Q: What surface of the target does this antibody Fv cover? The target is a DUF3343 domain-containing protein from Blautia.

Target sequence: MREKNLTVIITFVSTTQAMAMESRGKKTGFEGRIIPVPREISASCGLAWKCGGQNQDTVEKYLSEEDLEYEGIYQILM

Starting Fv: VH: DVQLQESGPSLVKPSQTLSLTCSVTGDSSRIRLFSWIRKFPGNRLEYMGYVLNTGYTYYNPSLKSRISITRDTSKNQYYLDLNSVTTEDTATYYCANGTSEYWGQGTLVTVSA VL: DIVLTQSPATLSVTPGNSVSLSCRASQSVLPFLHWYQQKSHESPRLLIKFIKVLVSGIPSRFSGSGSGTDFTLSINSVETEDFGMYFCQQSFSSNATFGGGTKLEIK

Predicted starting complex, target first:
């Protein structure tokens, strides 16, 4: 049975920001992937990054160190 | 180009508070995280903590009851306060940006009676 | 705390030869493993971030590799300017601990 975990989700202002996140994540090995924005966050169509289990402090540190732009950071059970 | 420089006292007595300033010059608009690191005699490095441009701070648990890291964005300055120092806090103190691409020159602080 | 163990403590090398420096973590820190150089009377300089990403401005004779808990900094054809201390650091946890260092010295 799959356990739900608090998962950090990053949302973006634009597709450009989402693609920059994906490219940098692959280059640096930052675990995660692009997903559609969860409906819990927004009803609109858009792209988000699902982190791989890092806590929010680590994610915020990473985004700052890699100078990645984003719209918001959320924690969702999934 | 960005330059960081530590300033503050070089000698502090035991039980006092060590207060240091990191001054940032140049184009710092892209720097979102500032950290303090110290190097003990014997070449051991210790990560002390950081402050984000959002105001969020993290402190090393070994220092958490004694440390404060703050900022003044209007002056482009970042501060370290370490309370209740002992001779074991004698070290060279550095400020650095997030991934440590920019470092200050370091300032030696001696704690001695 | 995550412990990083560097070996050897001291490595003597003749310029022009290649070397490898080891960093072992007490648990997986992937990909949050970084390498620094510190020469005498200088501040640390970041060489490699996230195991293998060469920092802009760092000579290509430096490279990083590793998996799980075992990480390596390699210097191909050591130059006289490369002598000094080398540290690994993990940022997997918020307490971003350093290894004890390896001193690279002229043979």
């Amino acid at each position: 049975m799959r356990e739900k975990n608090l998962t950090v989700i990053i949302t973006f202002v634009s597709t450009t920001q989402a693609m920059a996140m994906e490219s940098r994540g692959k280059k640096t090995g930052f675990e995660g992937r692009i997903i559609p924005v969860p409906r819990e966050i927004s009803a609109s169509c858009g792209l988000a990054w699902k982190c791989g289990g890092q806590n929010q402090d680590t994610v915020e540190k990473y985004l700052s160190e890699e100078d990645l732009e984003y719209e918001g950071i959320y924690q969702i059970l999934m | 180009d960005v330059q960081l420089q530590e300033s503050g006292p070089s000698l502090v007595k035991p039980s006092q508070t060590l207060s240091l300033t990191c001054s940032v010059t140049g184009d710092s608009s892209r720097i979102r995280l500032f950290s303090w690191i110290r190097k003990f005699p014997g070449n051991r490095l210790e990560y002390m903590g950081y402050v984000l441009n959002t105001g969020y701070t993290y402190y090393n648990p070994s220092l958490k009851s004694r440390i404060s890291i703050t900022r003044d964005t209007s002056k482009n300055q970042y501060y370290l306060d370490l309370n209740s120092v002992t001779t074991e806090d004698t070290a060279t103190y550095y400020c650095a940006n997030g991934t440590s691409e920019y470092w200050g020159q370091g300032t030696l602080v001696t704690v001695s009676a | 705390d995550i412990v990083l163990t560097q070996s050897p403590a001291t490595l003597s090398v003749t310029p022009g030869n290649s070397v490898s420096l080891s960093c072992r973590a007490s648990q997986s820190v992937l990909p949050f493993l970084h390498w620094y150089q510190q020469k005498s009377h200088e501040s640390p300089r970041l060489l490699i971030k996230f195991i293998k990403v060469l920092v802009s401005g760092i000579p290509s004779r430096f490279s990083g590799s590793g998996s799980g808990t075992d990480f390596t900094l390699s210097i191909n054809s050591v130059e006289t300017e490369d002598f000094g201390m080398y540290f690994c650091q993990q940022s997997f946890s918020s307490n971003a601990t350093f290894g004890g260092g390896t001193k690279l010295e002229i043979k």

A: It covers a largely acidic helical stretch from D57 to E66, with K61 in the middle and D67 just beyond, plus a neighboring patch from K27 to F30. All structures and binding outcomes here are computed rather than measured. Binder residues are marked HC (heavy chain) or LC (light chain) and numbered sequentially along each chain; unmarked residues are the target's. The best design so far is the template, against which each variant is judged.

Q: What happens with HC R30H, HC L33G, HC T99E and LC F32I together?

A: Predicted binding is sharply reduced, and no reliable complex emerges. In the template, HC R30 pairs with D67, HC L33 lies against K61, HC T99 meets E65, and LC F32 covers F30, T58 and Y62. The variant trims packing groups and puts an acid near E65, but no single substitution can be blamed.

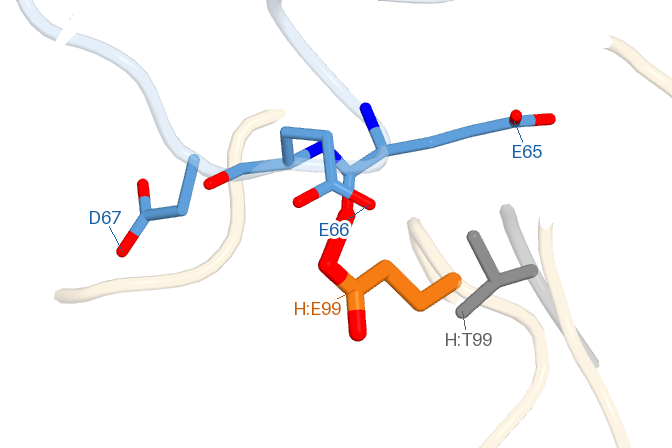
HC T99E near E65, E66 and D67; in close-ups, the old side chain is gray, the new one orange and target residues blue. Dashes in these pictures mark polar contacts in a single prediction; some don't hold up in repeat predictions, and the text doesn't count them.

Q: What about HC Y56N in CDR-H2 with LC F50I in CDR-L2?

A: This variant is far less likely to bind, by the model, and its placement is uncertain. It removes the HC Y56 ring, which hydrogen-bonds to D57, and the LC F50 ring, which rests against T28, Y62 and E66. The smaller replacements may not span those gaps.

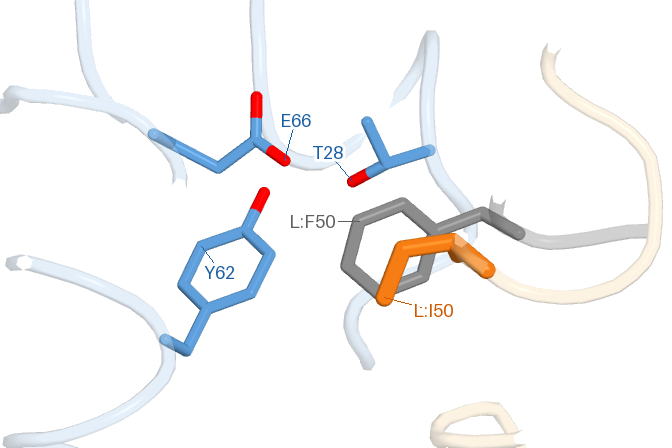
LC F50I with target T28, Y62 and E66.

Q: And HC Y50H alone, in CDR-H2?

A: Predicted binding is essentially unchanged. Histidine keeps tyrosine's contact with K61 and adds a hydrogen bond to D57, while LC S93 and LC S94 gain hydrogen bonds to K61 and D57. However, HC R32 loses its salt bridge to D67 and HC Y56 its hydrogen bond to D57. The gains and losses seem to cancel, and the template stays.

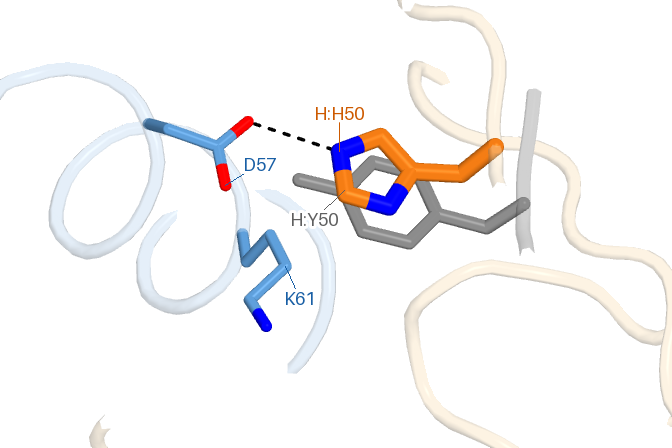
HC Y50H with target D57 and K61.

Q: What does HC Y56K do?

A: It is predicted to boost binding greatly. Where tyrosine packs against and hydrogen-bonds to D57, lysine forms salt bridges with D57 and E60. These acids sit about a helical turn apart, so a flexible, positive side chain can reach both, which probably explains the gain. This variant becomes the template.

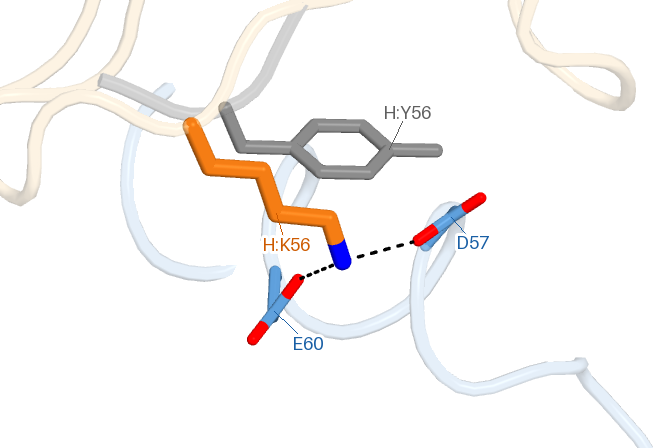
HC Y56K with target D57 and E60.

Q: How does HC T99R in CDR-H3 fare alongside LC F50G?

A: Predicted binding is heavily reduced, with no trustworthy bound arrangement. Arginine might seem suited to E65, but it is much bulkier than the threonine resting there. Glycine, meanwhile, removes the whole side chain facing T28 and Y62. Their effects cannot be separated.

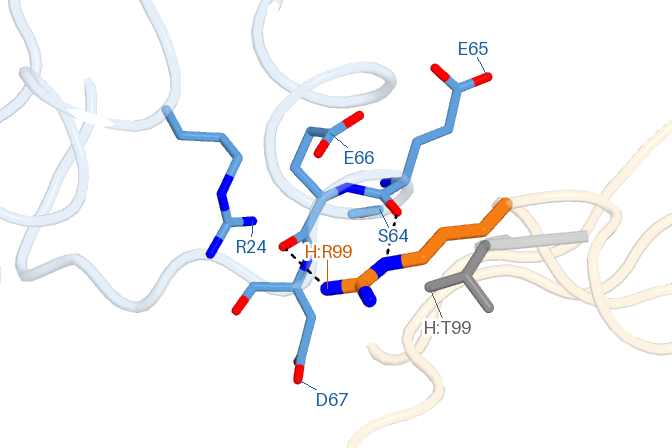
HC T99R near target R24, S64, E65, E66 and D67.

Q: What about LC S91D and LC S94R, in CDR-L3?

A: Predicted binding is about the same, so neither is kept. Both serines only graze the target. LC D91 makes a salt bridge with K61, and LC R94 makes one with D57. But LC D91 also sits close to E65, and that repulsion may offset the new attractions.

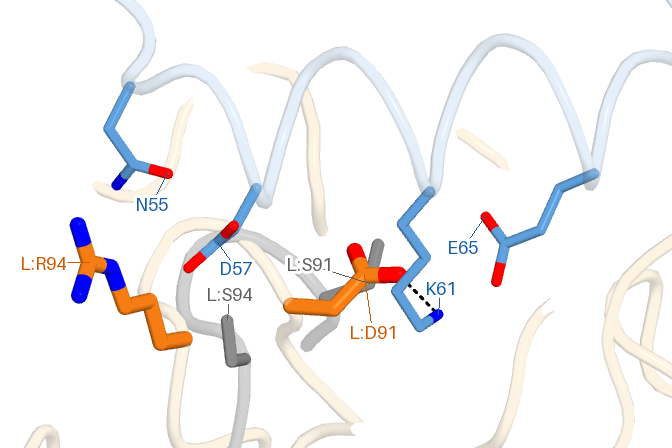
LC S91D and LC S94R near target N55, D57, K61 and E65.

Q: And LC F50M by itself?

A: It is predicted to diminish binding. Methionine still touches T28 and Y62 but no longer E66, and LC P31 loses contact with T28. A flexible chain probably fills this site less well than a flat, rigid ring.

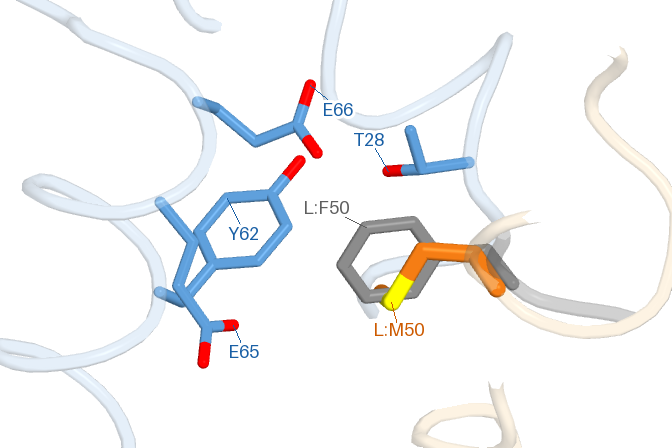
LC F50M near target T28, Y62, E65 and E66.

Q: What comes of HC L33H in CDR-H1 with LC F50N?

A: The model finds this variant much less likely to bind and cannot settle on its position. HC L33 lies against K61 and S64 in the template, and LC F50 against T28, Y62 and E66. Both become more polar, which may spoil that packing, though their shares are unknown.

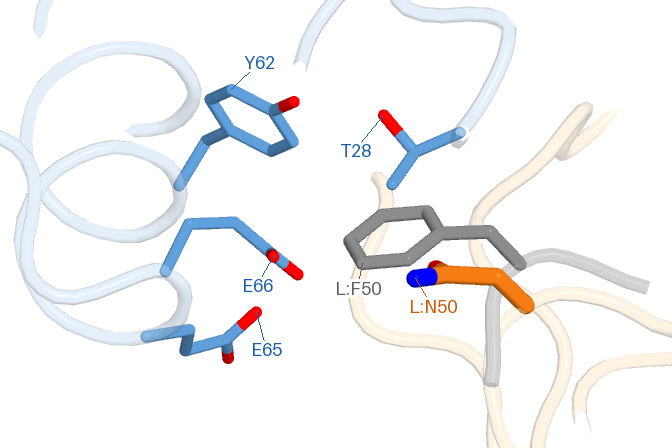
LC F50N near target T28, Y62, E65 and E66.

Q: Suppose HC R32Y, HC Y50L, HC L52I and LC S91D come together?

A: Predicted binding is greatly reduced, without a dependable complex. HC R32 pairs with D67 and hydrogen-bonds to the backbone of L63 and L68, and tyrosine lacks its charge. The HC Y50 ring beside K61 also goes, while HC L52 and LC S91 have little contact to lose. The missing charge and ring are plausible causes, but neither is isolated.

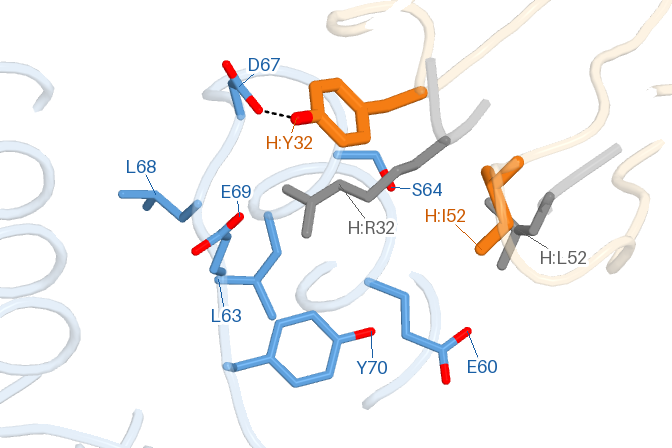
HC R32Y and HC L52I near target E60, L63, S64, D67, L68, E69 and Y70.

Q: What does LC F50P do alone?

A: It is predicted to diminish binding severely, leaving no credible docked structure. Proline lacks phenylalanine's reach toward T28 and Y62 and may also distort CDR-L2. Together with the methionine result, this suggests that the aromatic ring matters here.

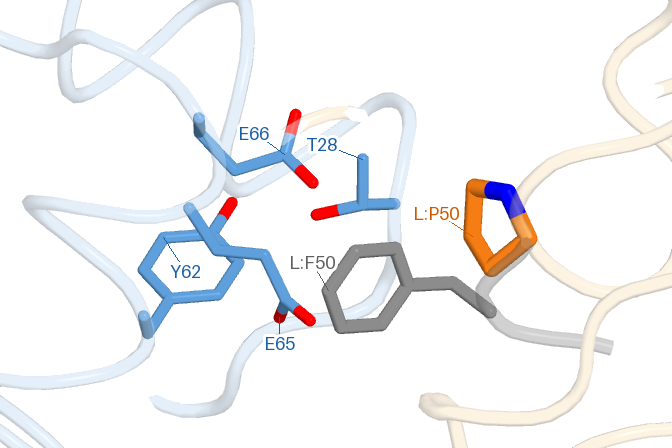
LC F50P near target T28, Y62, E65 and E66.

Q: How about HC R30Q, HC L52I, HC K56Y and LC V53Y?

A: This combination is far less likely to bind, by the model, and its contacts cannot be read reliably. It gives up the salt bridges from HC R30 to D67 and E69, and from HC K56 to D57 and E60. Undoing the favorable lysine probably contributes. Tyrosine might also crowd K27 and T28, where LC V53 fits.

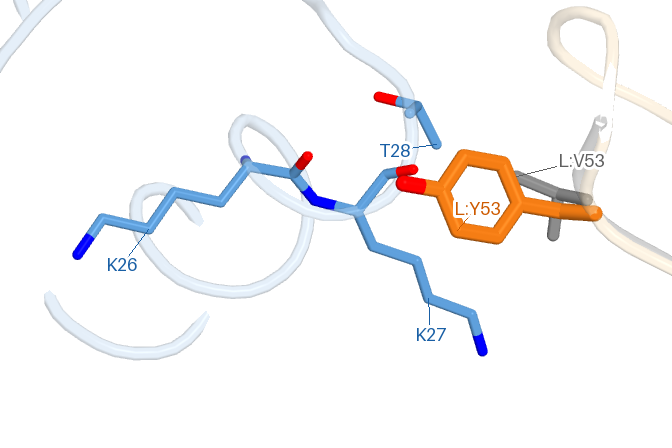
LC V53Y, laid onto the template's pose, near target K26, K27 and T28.

Q: And HC R32K in CDR-H1 with HC T99V in CDR-H3?

A: Predicted binding is improved, and this becomes the template. Lysine gives up arginine's hydrogen bonds to the target backbone but keeps S64 and D67 and pairs with E69, which HC R30 releases. Valine, similar in shape to threonine, still rests against E65 and adds a backbone hydrogen bond to it. LC S91 and LC S93 also gain backbone hydrogen bonds to K61. The interface may be settling more snugly, though neither substitution can take sole credit.

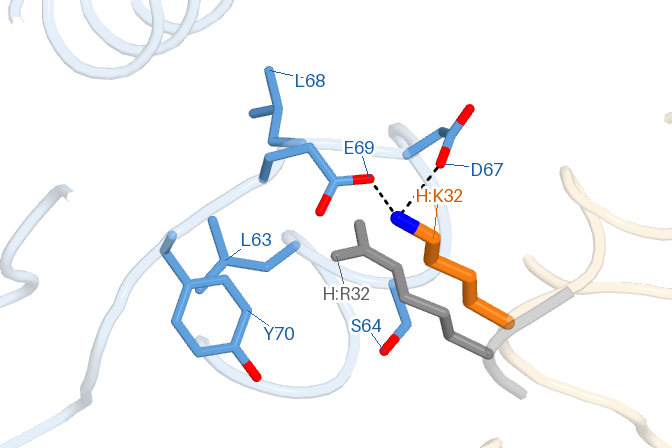
HC R32K near target L63, S64, D67, L68, E69 and Y70.

Q: What happens with LC P31L, in CDR-L1?

A: Predicted binding is strongly reduced. Proline touches T28 and G29, whereas leucine touches T28 and F30. LC V53 gains contact with T28, but HC R30 and HC K32 lose their salt bridges to D67, and HC Y50 leaves K61. The longer side chain may tilt the Fv, disturbing distant contacts.

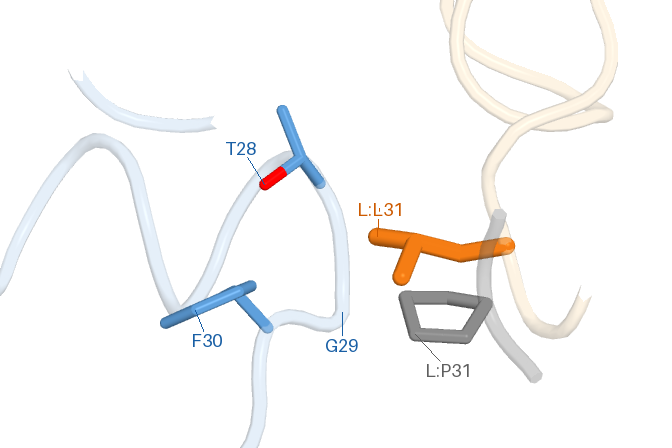
LC P31L with target T28, G29 and F30.

Q: What about HC L33I with the framework substitution LC K49S?

A: Predicted binding is roughly unchanged, and the template stands. Isoleucine meets K61, S64 and E65 just as leucine does. Serine loses the LC K49 salt bridge to E66, while HC R30 gains packing against D67. That salt bridge appears dispensable, at least in this combination.

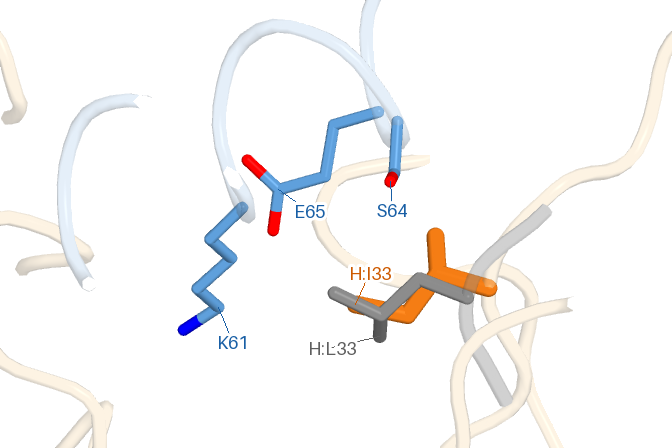
HC L33I with target K61, S64 and E65.

Q: How do HC Y50V and HC L52F fare?

A: Together they are predicted to diminish binding. Phenylalanine reaches E60 and K61 from a position that previously only brushes the target. But valine loses tyrosine's contact with K61, and LC S91 loses its backbone hydrogen bond there. The new ring apparently does not make up for the old one.

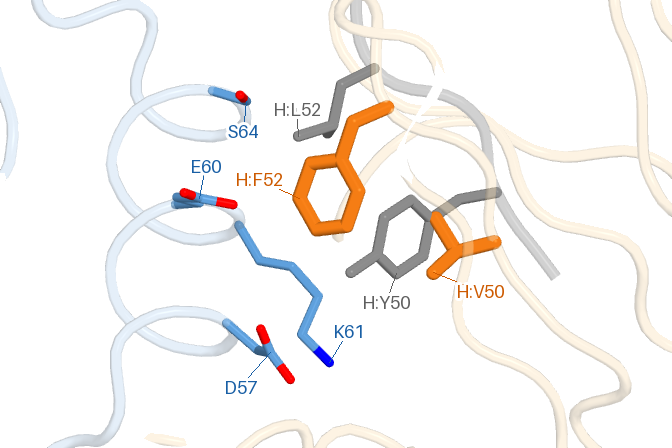
HC L52F and HC Y50V near target D57, E60, K61 and S64.

Q: And LC P31V with LC F92L, LC N95P and LC A96D?

A: This variant is more likely to bind, by the model, and becomes the template. LC D96 forms a salt bridge with K61, which alanine scarcely reaches. LC V31, shorter than leucine, keeps G29 but not T28. LC L92 retains the backbone hydrogen bond to T58, and position 95 makes no lasting contact either way. Some contacts disappear: LC F32 with Y62, LC F50 with E66, and the LC S91 hydrogen bond to K61. The new salt bridge may outweigh these losses, but it is not tested alone.

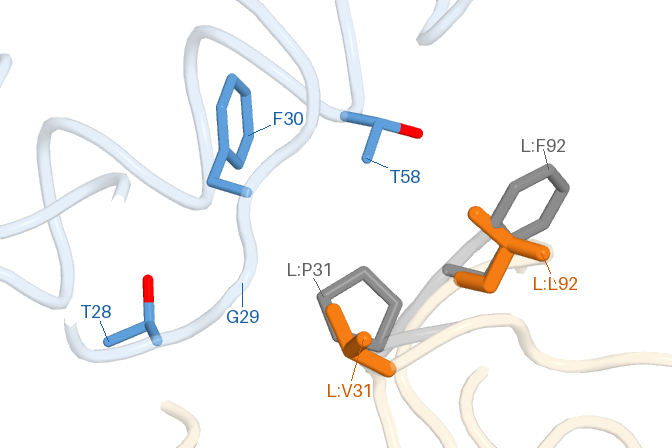
LC P31V and LC F92L near target T28, G29, F30 and T58.

Q: Which design is best overall?

A: That last one, carrying HC R32K, HC Y56K, HC T99V, LC P31V, LC F92L, LC N95P and LC A96D. Its predicted binding is greatly improved over the start, and its interface is modelled with confidence.

Final Fv: VH: DVQLQESGPSLVKPSQTLSLTCSVTGDSSRIKLFSWIRKFPGNRLEYMGYVLNTGKTYYNPSLKSRISITRDTSKNQYYLDLNSVTTEDTATYYCANGVSEYWGQGTLVTVSA VL: DIVLTQSPATLSVTPGNSVSLSCRASQSVLVFLHWYQQKSHESPRLLIKFIKVLVSGIPSRFSGSGSGTDFTLSINSVETEDFGMYFCQQSLSSPDTFGGGTKLEIK

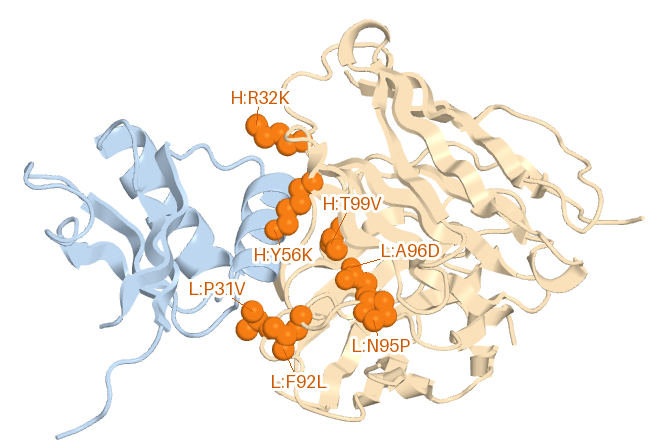
The final complex, with the target pale blue, the binder pale orange and side chains that differ from the start as orange spheres.

Q: So what does this target want from a binder?

A: The predictions favor positive side chains facing its acids, most clearly lysine at HC 56 for D57 and E60, along with lysine at HC 32 for D67. K61 suits a ring at HC 50, an aliphatic side chain at HC 33 and, less certainly, aspartate at LC 96. Compact valine fits at HC 99 beside E65. LC 50 favors phenylalanine against T28 and Y62, while LC F32 covers F30 and T58, and proline or valine at LC 31 sits against G29.

The predictions argue against replacing the LC 50 ring, putting leucine at LC 31, or stripping positive charge from the heavy-chain loops. Extra salt bridges do not guarantee a predicted gain, and an acid placed close to E65 is probably best avoided.